# Replacements in a nanobody against an Initiator Rep protein

The target is an Initiator Rep protein domain-containing protein from Gammaproteobacteria.

Target sequence: MLSKELFLRLPRACVINNSKEQTLLYPENLTPFQMKFVLAILAQANMSNDKVIVNFDIYLQDFKSQHSLFSWVKTSMSKVIKAIEGIKHPFIHNITCVNDRINVTVSQLYRKLIVRQFLDEKPVNIELEALMAYKKVSSIKLHIQTKAFYPYRANFYFLIEFLGVSTNQCRKEQIRSIKNKIRTVNNVADFKYQHPVEISAPEKEGDYDFSIFRLKDGLFPSDRMLKRKPGNRNKKE

Starting nanobody, numbered sequentially along the chain: QVQLVESGGGLVQAGGSLRLSCAASGSDISDDIMGWYRQAPGKQRELVAAILDEDETVYADSVKGRFTLSRDNAKNTVYLQMNSLKPEDTAVYYCNVLSTDEYWGQGTQVTVSS

Folding the sequences together gives this model.
């Protein structure tokens, strides 16, 4: 059962740069639609503070009836079902479709992450509707990181790989591509959540760290926050 | 539907030990993620320990190092060994499967006097 008020409660291990869990969350070969559907599944399984919803049904008519969550579902039902049946994800054990009813079982791997979340650390809470507005998985990834950390700091080479920026471009164009993705996230945040993302990026090749700030009510980050040195990137202690 | 019966509670002095048992019937729980919860008067039920597949265990910070969770699959039973008990551990203790479940047993009362 999907609601427009549903939050993705993402286990904190999944947002640590280069963690095994972050890599597992974003497998290669998922389309933006498939990734959004996976995130909806993960959100439904982790709605409680002390229980995992291991097996459940998703009804595609509920998707189509909700404007914000279903704006990305424009194709025929048969094409949608085929795309969903093609999903392979480490956090999902099984997906079966009968007409517009989709039965989902989450994997033991994801269940363990949720249980550890109950006991060890608070999840990252992201409004699921905000993620549904993006057209690219890279924008979804970046939105999640900027919700998890203030500021979100990441090495340039990590971001090239994480955001899928072409390595066949010169350094200047790669930096431009990253900045454009940051602005895409900022625009969605500005309209929906009043937590705009401010951009701080290196101006020259030898200065490879990005600091991405979500500004609130027009406040600017301090000079210290903008110039924080490499090596202390958004890692859990 | 699995049925879970908690036992082993009682009155104990601070610093003492108790061993709680959770016996399952109606279904095999050997591959389930099982948890122990507790509920003190006037408070919400909280998860304090869980046993995962392959007998990996996870604990809340408040009980880590004092409580040990184990499983005996031959008896379809989960155990919670509680050592160095504190008055703050006073609660009704429940076991349950960590999947969505509408069923809770009676629990077992643990009272730790100072």
């Amino acid at each position: 059962m999907l609601s427009k008020e549903l939050f993705l409660r993402l286990p904190r291990a999944c947002v640590i740069n280069n963690s095994k869990e972050q890599t597992l969350l974003y497998p290669e070969n998922l389309t933006p639609f498939q990734m959004k559907f996976v995130l909806a599944i993960l959100a439904q399984a982790n709605m409680s503070n002390d229980k995992v919803i291991v097996n459940f049904d998703i009804y595609l008519q509920d998707f189509k009836s909700q404007h914000s969550l279903f704006s990305w579902v424009k194709t025929s039902m048969s094409k949608v079902i085929k795309a969903i049946e093609g999903i392979k994800h480490p956090f999902i054990h099984n997906i079966t479709c009968v007409n517009d009813r989709i039965n989902v079982t989450v994997s033991q791997l994801y269940r363990k992450l949720i249980v550890r979340q109950f006991l060890d650390e608070k999840p990252v809470n992201i409004e699921l509707e905000a993620l549904m507005a993006y057209k690219k998985v890279s924008s979804i990834k970046l939105h999640i990181q900027t919700k998890a950390f203030y500021p979100y700091r990441a090495n340039f080479y990590f971001l090239i790989e994480f955001l899928g920026v072409s390595t066949n471009q010169c350094r200047k164009e790669q930096i431009r591509s990253i900045k454009n993705k940051i602005r895409t996230v900022n625009n969605v945040a500005d309209f929906k959540y009043q937590h705009p993302v401010e951009i701080s990026a290196p101006e020259k090749e030898g200065d490879y760290d990005f600091s991405i700030f979500r500004l609130k009510d027009g406040l600017f980050p301090s000079d210290r926050m903008l110039k924080r040195k490499p090596g202390n990137r958004n890692k859990k202690e | 539907q699995v049925q879970l019966v908690e036992s082993g509670g009682g009155l104990v002095q601070a610093g003492g030990s108790l061993r709680l048992s959770c016996a399952a019937s109606g279904s095999d729980i050997s591959d389930d993620i099982m948890g122990w919860y507790r509920q003190a008067p006037g408070k919400q039920r909280e998860l304090v320990a869980a046993i995962l597949d392959e007998d990996e265990t996870v604990y809340a910070d408040s009980v880590k190092g004092r409580f040990t969770l184990s499983r005996d699959n031959a008896k379809n039973t989960v155990y919670l060994q509680m050592n160095s008990l504190k008055p703050e551990d006073t609660a009704v203790y429940y076991c349950n499967v960590l999947s969505t479940d509408e069923y809770w047993g009676q629990g077992t009362q643990v009272t730790v006097s100072s």

All structures here are modeled, and every effect on binding is predicted rather than measured.

## V58F

V58F, in CDR2, makes predicted binding far weaker than in the starting design. The binder's V58 rests against target R116 and L119, whereas the mutant has no reliable placement on the target. The ring may be too large for that space. The start remains the working design.

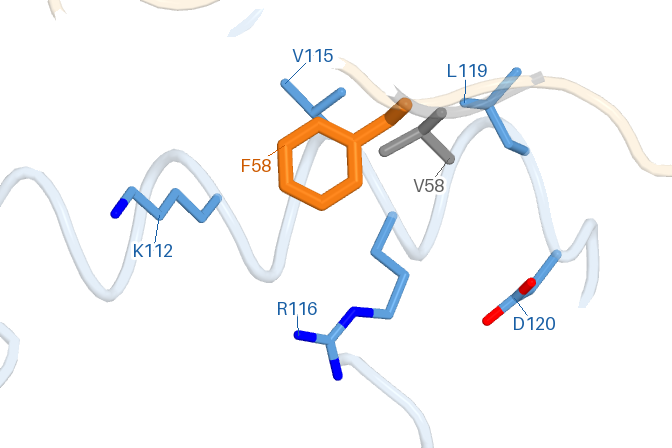
V58F is shown with the old side chain in gray, the new one in orange, and target residues including R116 and L119 in blue. Throughout, dashed lines are the polar contacts of just the one model drawn; the discussion ignores those that don't recur across predictions.

## A50W

Predicted binding is also far weaker with A50W in CDR2. The alanine only grazes target V115 and L119, and tryptophan leaves the binding mode uncertain. Light contact apparently does not mean room for a large ring, so A50 stays.

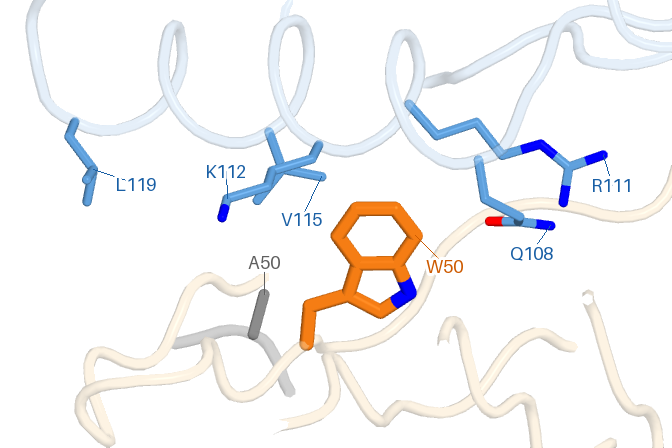
A50W is shown near target R111, V115 and L119.

## L52H

The CDR2 mutant L52H is predicted to bind much more weakly. Leucine lies against target K112 and V115, but histidine yields no dependable complex. A polar ring probably suits the valine and the lysine's hydrocarbon stem poorly. L52 is retained.

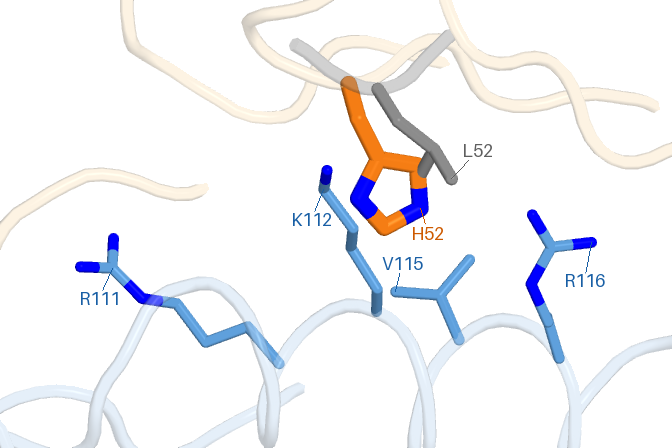
L52H is laid onto the earlier pose beside target K112 and V115.

## Y59N

Y59N, in CDR2, strengthens predicted binding and enters the working design. Tyrosine brushes target L119 and D120, while asparagine brushes only L119. These marginal contacts do not explain the gain.

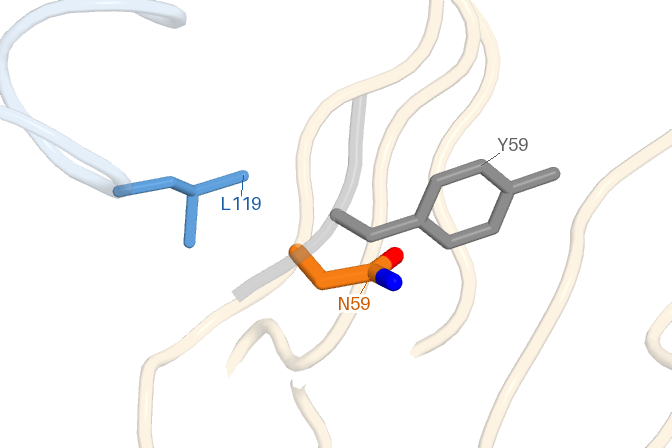
Y59N is shown with target L119.

## L98W

With L98W in CDR3, predicted binding is far weaker. L98 forms a backbone-to-backbone hydrogen bond with target V52 and nestles against V52 and V115. The mutant cannot be placed reliably, perhaps because the indole pushes the paired backbones apart. Leucine stays.

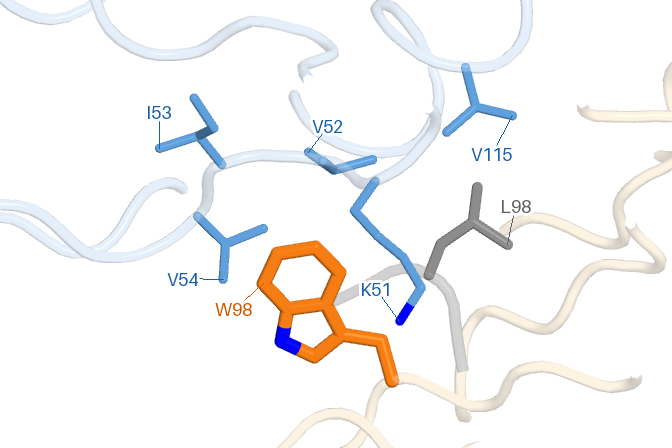
L98W is overlaid on the earlier pose near target V52, V54 and V115.

## L98D

L98D likewise gives much weaker predicted binding and is dropped. No convincing arrangement replaces leucine's contacts with target V52 and V115. Bulk is an unlikely cause here, but stripping water from a carboxylate to set it beside two valines would be costly.

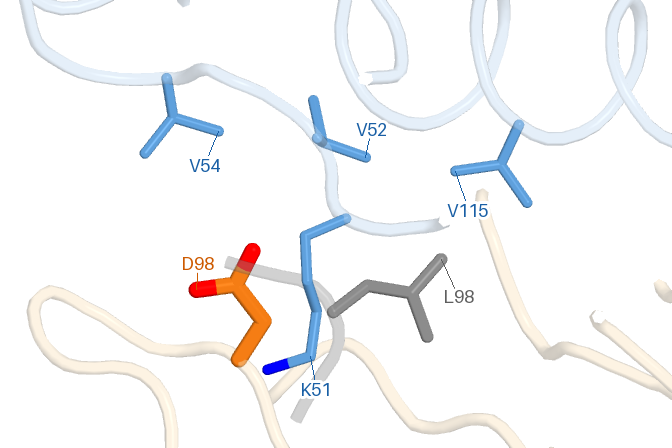
L98D is laid onto the earlier pose with target K51, V52, V54 and V115.

## N96D

Predicted binding weakens sharply with N96D in CDR3, so N96 is kept. Asparagine sits against target K51. Aspartate could in principle pair with that lysine, yet the mutant has no well-defined bound position, and the contacts do not reveal why.

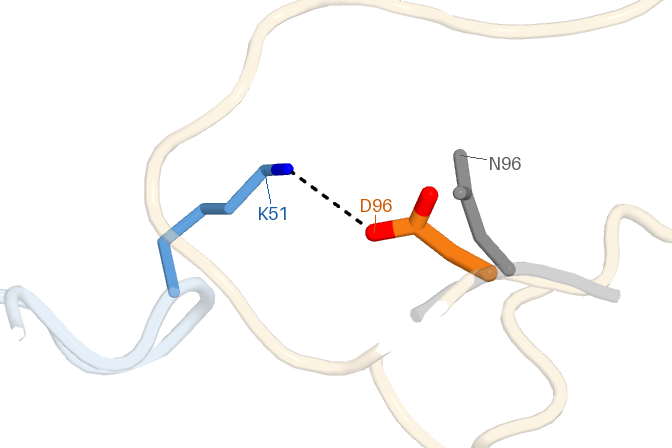
N96D is shown beside target K51.

## L98M

The L98M mutant has weaker predicted binding and is set aside. Methionine preserves the backbone hydrogen bond to target V52 and the contact with V115, but trades packing against V52 for F118. Elsewhere, binder D31 loses its backbone hydrogen bond to target Q108, and binder Y37 loses its hydrogen bond and packing with target D50. The longer, unbranched side chain seems to disturb the wider fit.

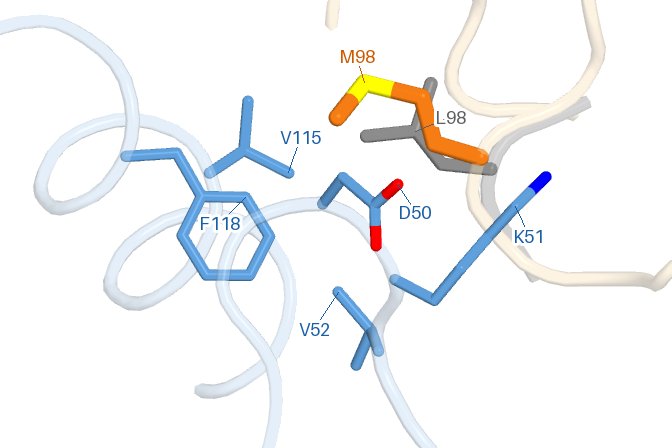
L98M is shown among target D50, V52, V115 and F118.

## I33L

I33L, in CDR1, leaves predicted binding essentially unchanged. Isoleucine touches target Q108, R111 and K112, and leucine keeps the latter two. Either isomer seems able to cover the stems of these basic residues. The working design keeps I33.

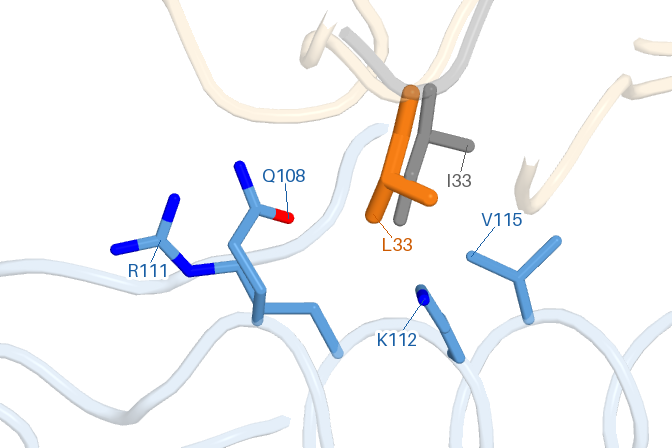
I33L is shown with target Q108, R111 and K112.

## V58I

V58I weakens predicted binding and is not adopted. Isoleucine meets target R116 and L119 just as valine does, but other contacts change. The salt bridges from binder D53 to target K112 and binder K64 to target D120 disappear, and target Q108 hydrogen-bonds to binder D53 instead of the D31 backbone. One added carbon may be enough to misalign these polar pairs.

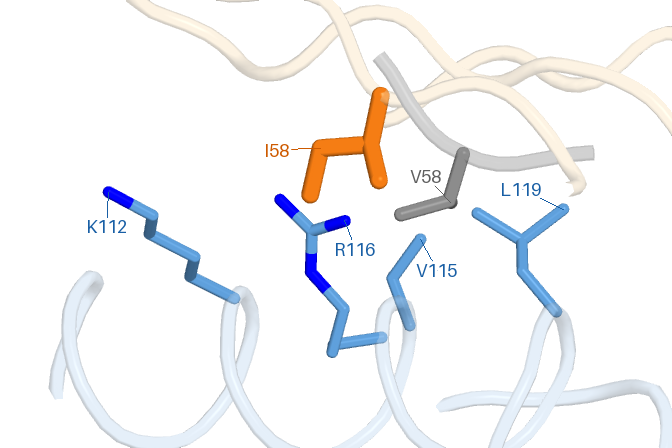
V58I is shown near target K112, R116 and L119.

## A50V

Predicted binding is far weaker for A50V. Alanine's faint contact with target V115 and L119 gives way to an uncertain complex. Since valine and tryptophan both fare badly, the position probably needs a very small side chain, and alanine stays.

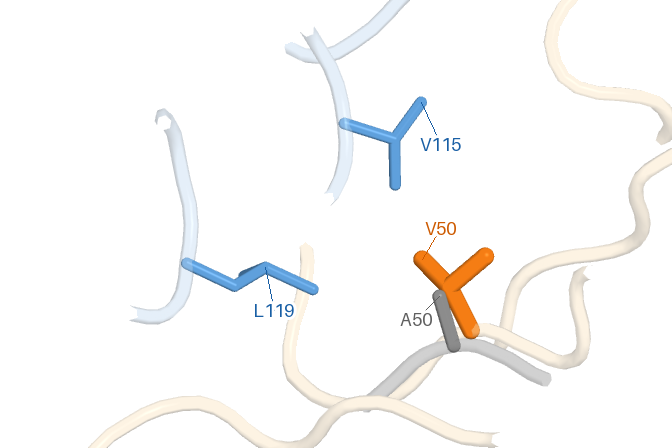
A50V is shown beside target V115 and L119.

## L52W

L52W gives weaker predicted binding, though the loss is smaller than with histidine. Tryptophan keeps leucine's contacts with target K112 and V115, so contacts alone do not explain it. Its nonpolar surface may partly stand in for leucine while fitting less well. L52 remains.

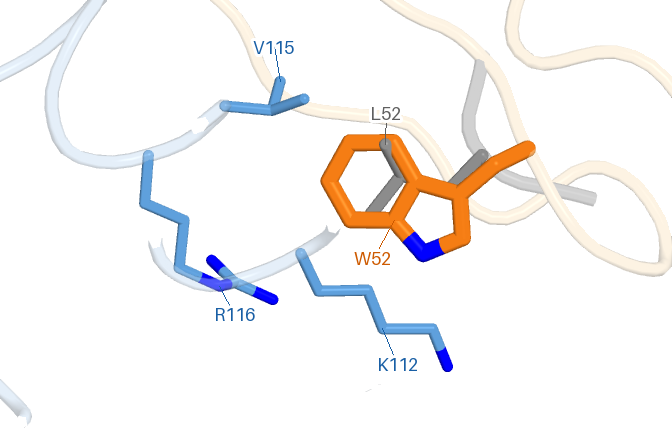
L52W is shown near target K112, V115 and R116, with the old binder laid onto the new pose.

## E56Y

The CDR2 replacement E56Y makes predicted binding much weaker and is discarded. Glutamate forms a salt bridge with target R116, while the tyrosine mutant lacks a trustworthy placement. Loss of the negative charge is a likely cause, possibly compounded by bulk.

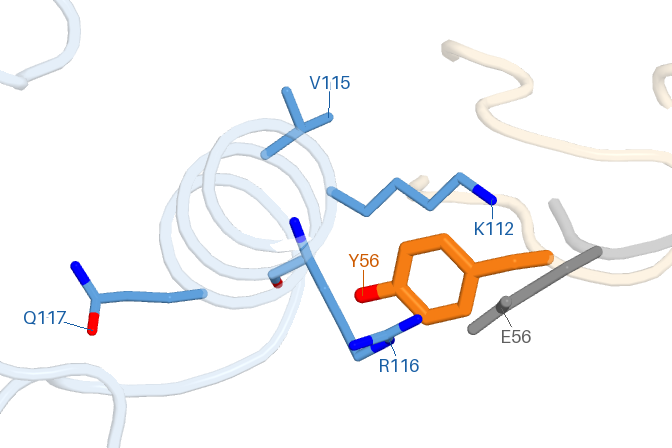
E56Y is overlaid on the earlier pose near target K112, R116 and Q117.

## E56D

Predicted binding is stronger with E56D, which joins Y59N in the working design. Aspartate keeps the salt bridge to target R116. The shorter acid may hold its charge in a better position or give up less flexibility on pairing.

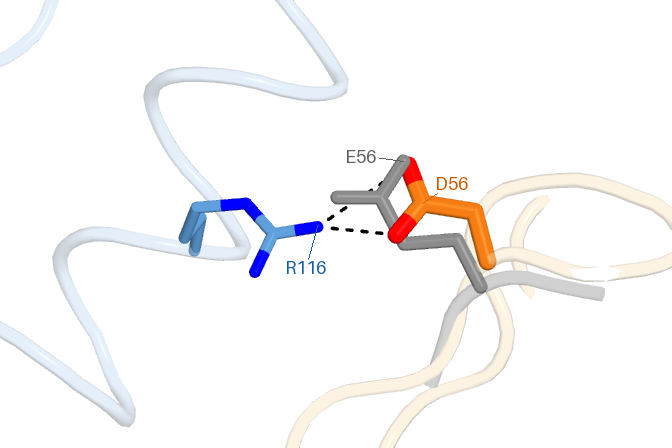
E56D is shown with target R116.

## V58R

The V58R mutant is predicted to bind more weakly. Valine now touches target R116, L119 and D120. Arginine keeps the first two contacts and forms a salt bridge with D120, and binder I33 gains contact with target Q108. However, the new positive charge lies close to target R116. Repulsion and added size plausibly outweigh the gains, and V58 stays.

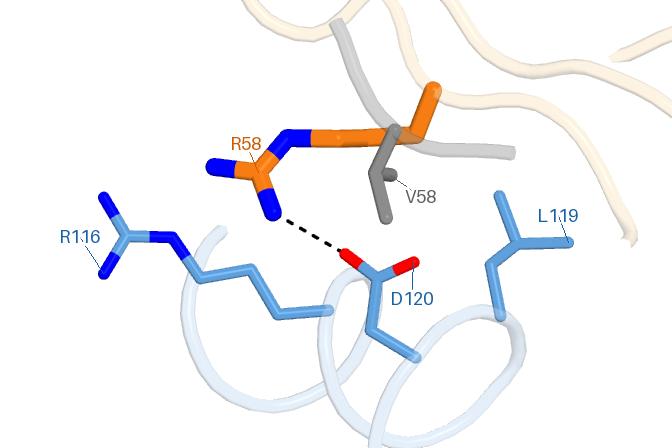
V58R is shown among target R116, L119 and D120.

## D101R

D101R, in CDR3, brings stronger predicted binding and is carried forward. Aspartate has no consistent partner, whereas arginine lies against target N55 and hydrogen-bonds to it.

The nanobody also shifts. Its Y37 gains contact with target F118 but loses the hydrogen bond to the D50 backbone. Binder L98 moves from target V115 to V52 and V54, and binder V58 leaves target D120. The gain may come from arginine's longer reach, the new seating or both.

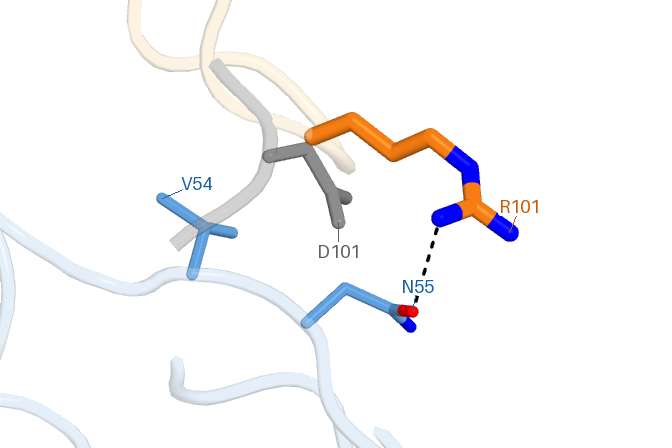
D101R is shown with target V54 and N55, with the old binder laid onto the new pose.

## L98F

With L98F, predicted binding is far weaker, and the working design keeps leucine. L98 now fits against target V52, V54 and R111, while phenylalanine produces no reliable complex. Together with the other replacements here, this suggests that shape matters as well as hydrophobicity.

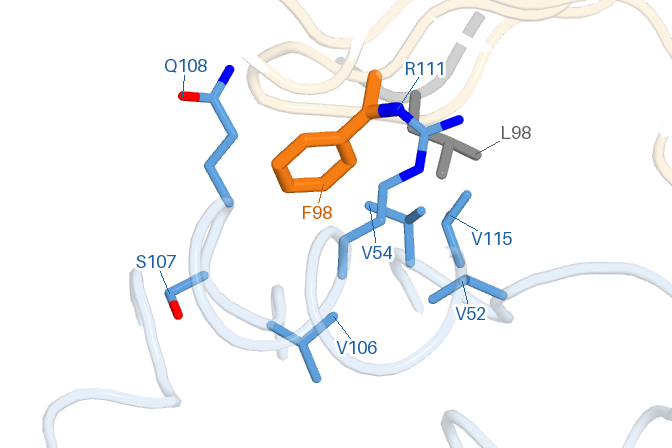
L98F is shown among target residues including V52, V54, R111 and V115.

## Y59N+E56D+D101R

The best design overall is Y59N+E56D+D101R. Its predicted binding is far stronger than that of the start, and its interface is modeled with confidence.

Final sequence: QVQLVESGGGLVQAGGSLRLSCAASGSDISDDIMGWYRQAPGKQRELVAAILDEDDTVNADSVKGRFTLSRDNAKNTVYLQMNSLKPEDTAVYYCNVLSTREYWGQGTQVTVSS

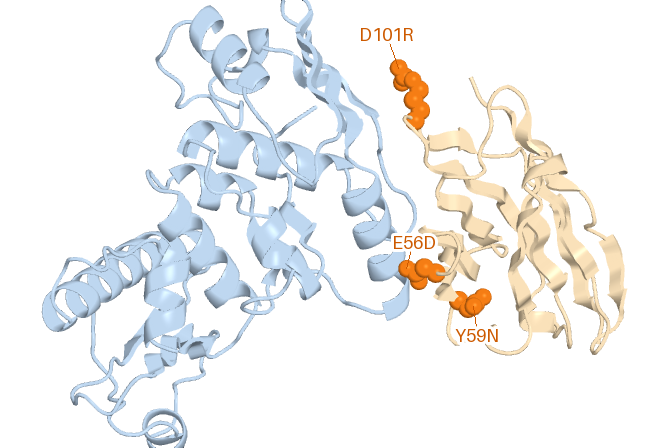
The final complex is shown with the target in pale blue, the binder in pale orange and the Y59N+E56D+D101R side chains as orange spheres.

## What this target wants from a binder

Along the target's helical stretch from Q108 to L119, the predictions favor aliphatic side chains bordered by acids. Binder I33 covers target Q108, R111 and K112, and leucine serves about equally well there. Binder L52 meets target V115 and R116, binder V58 meets L119, and framework L47 meets F118 and L119. The binder's D53 and D56 pair with target K112 and R116, respectively, with aspartate preferred over glutamate at 56. Asparagine is favored over tyrosine at 59 for reasons that remain unclear.

Along target D50 to N55, the predictions favor leucine at binder position 98, against V52 and V54, and arginine at 101, reaching N55. Binder Y37, E102 and W104 also line this stretch, though like L47 and D53 they are untested by replacement.

The predictions argue against enlarging binder A50 or V58, placing rings at 52, 56 or 98, using aspartate at 96 or 98, and putting a positive charge beside target R116. Even the conservative V58I and L98M weaken predicted binding, with contacts lost elsewhere, so each replacement is best judged across the whole interface.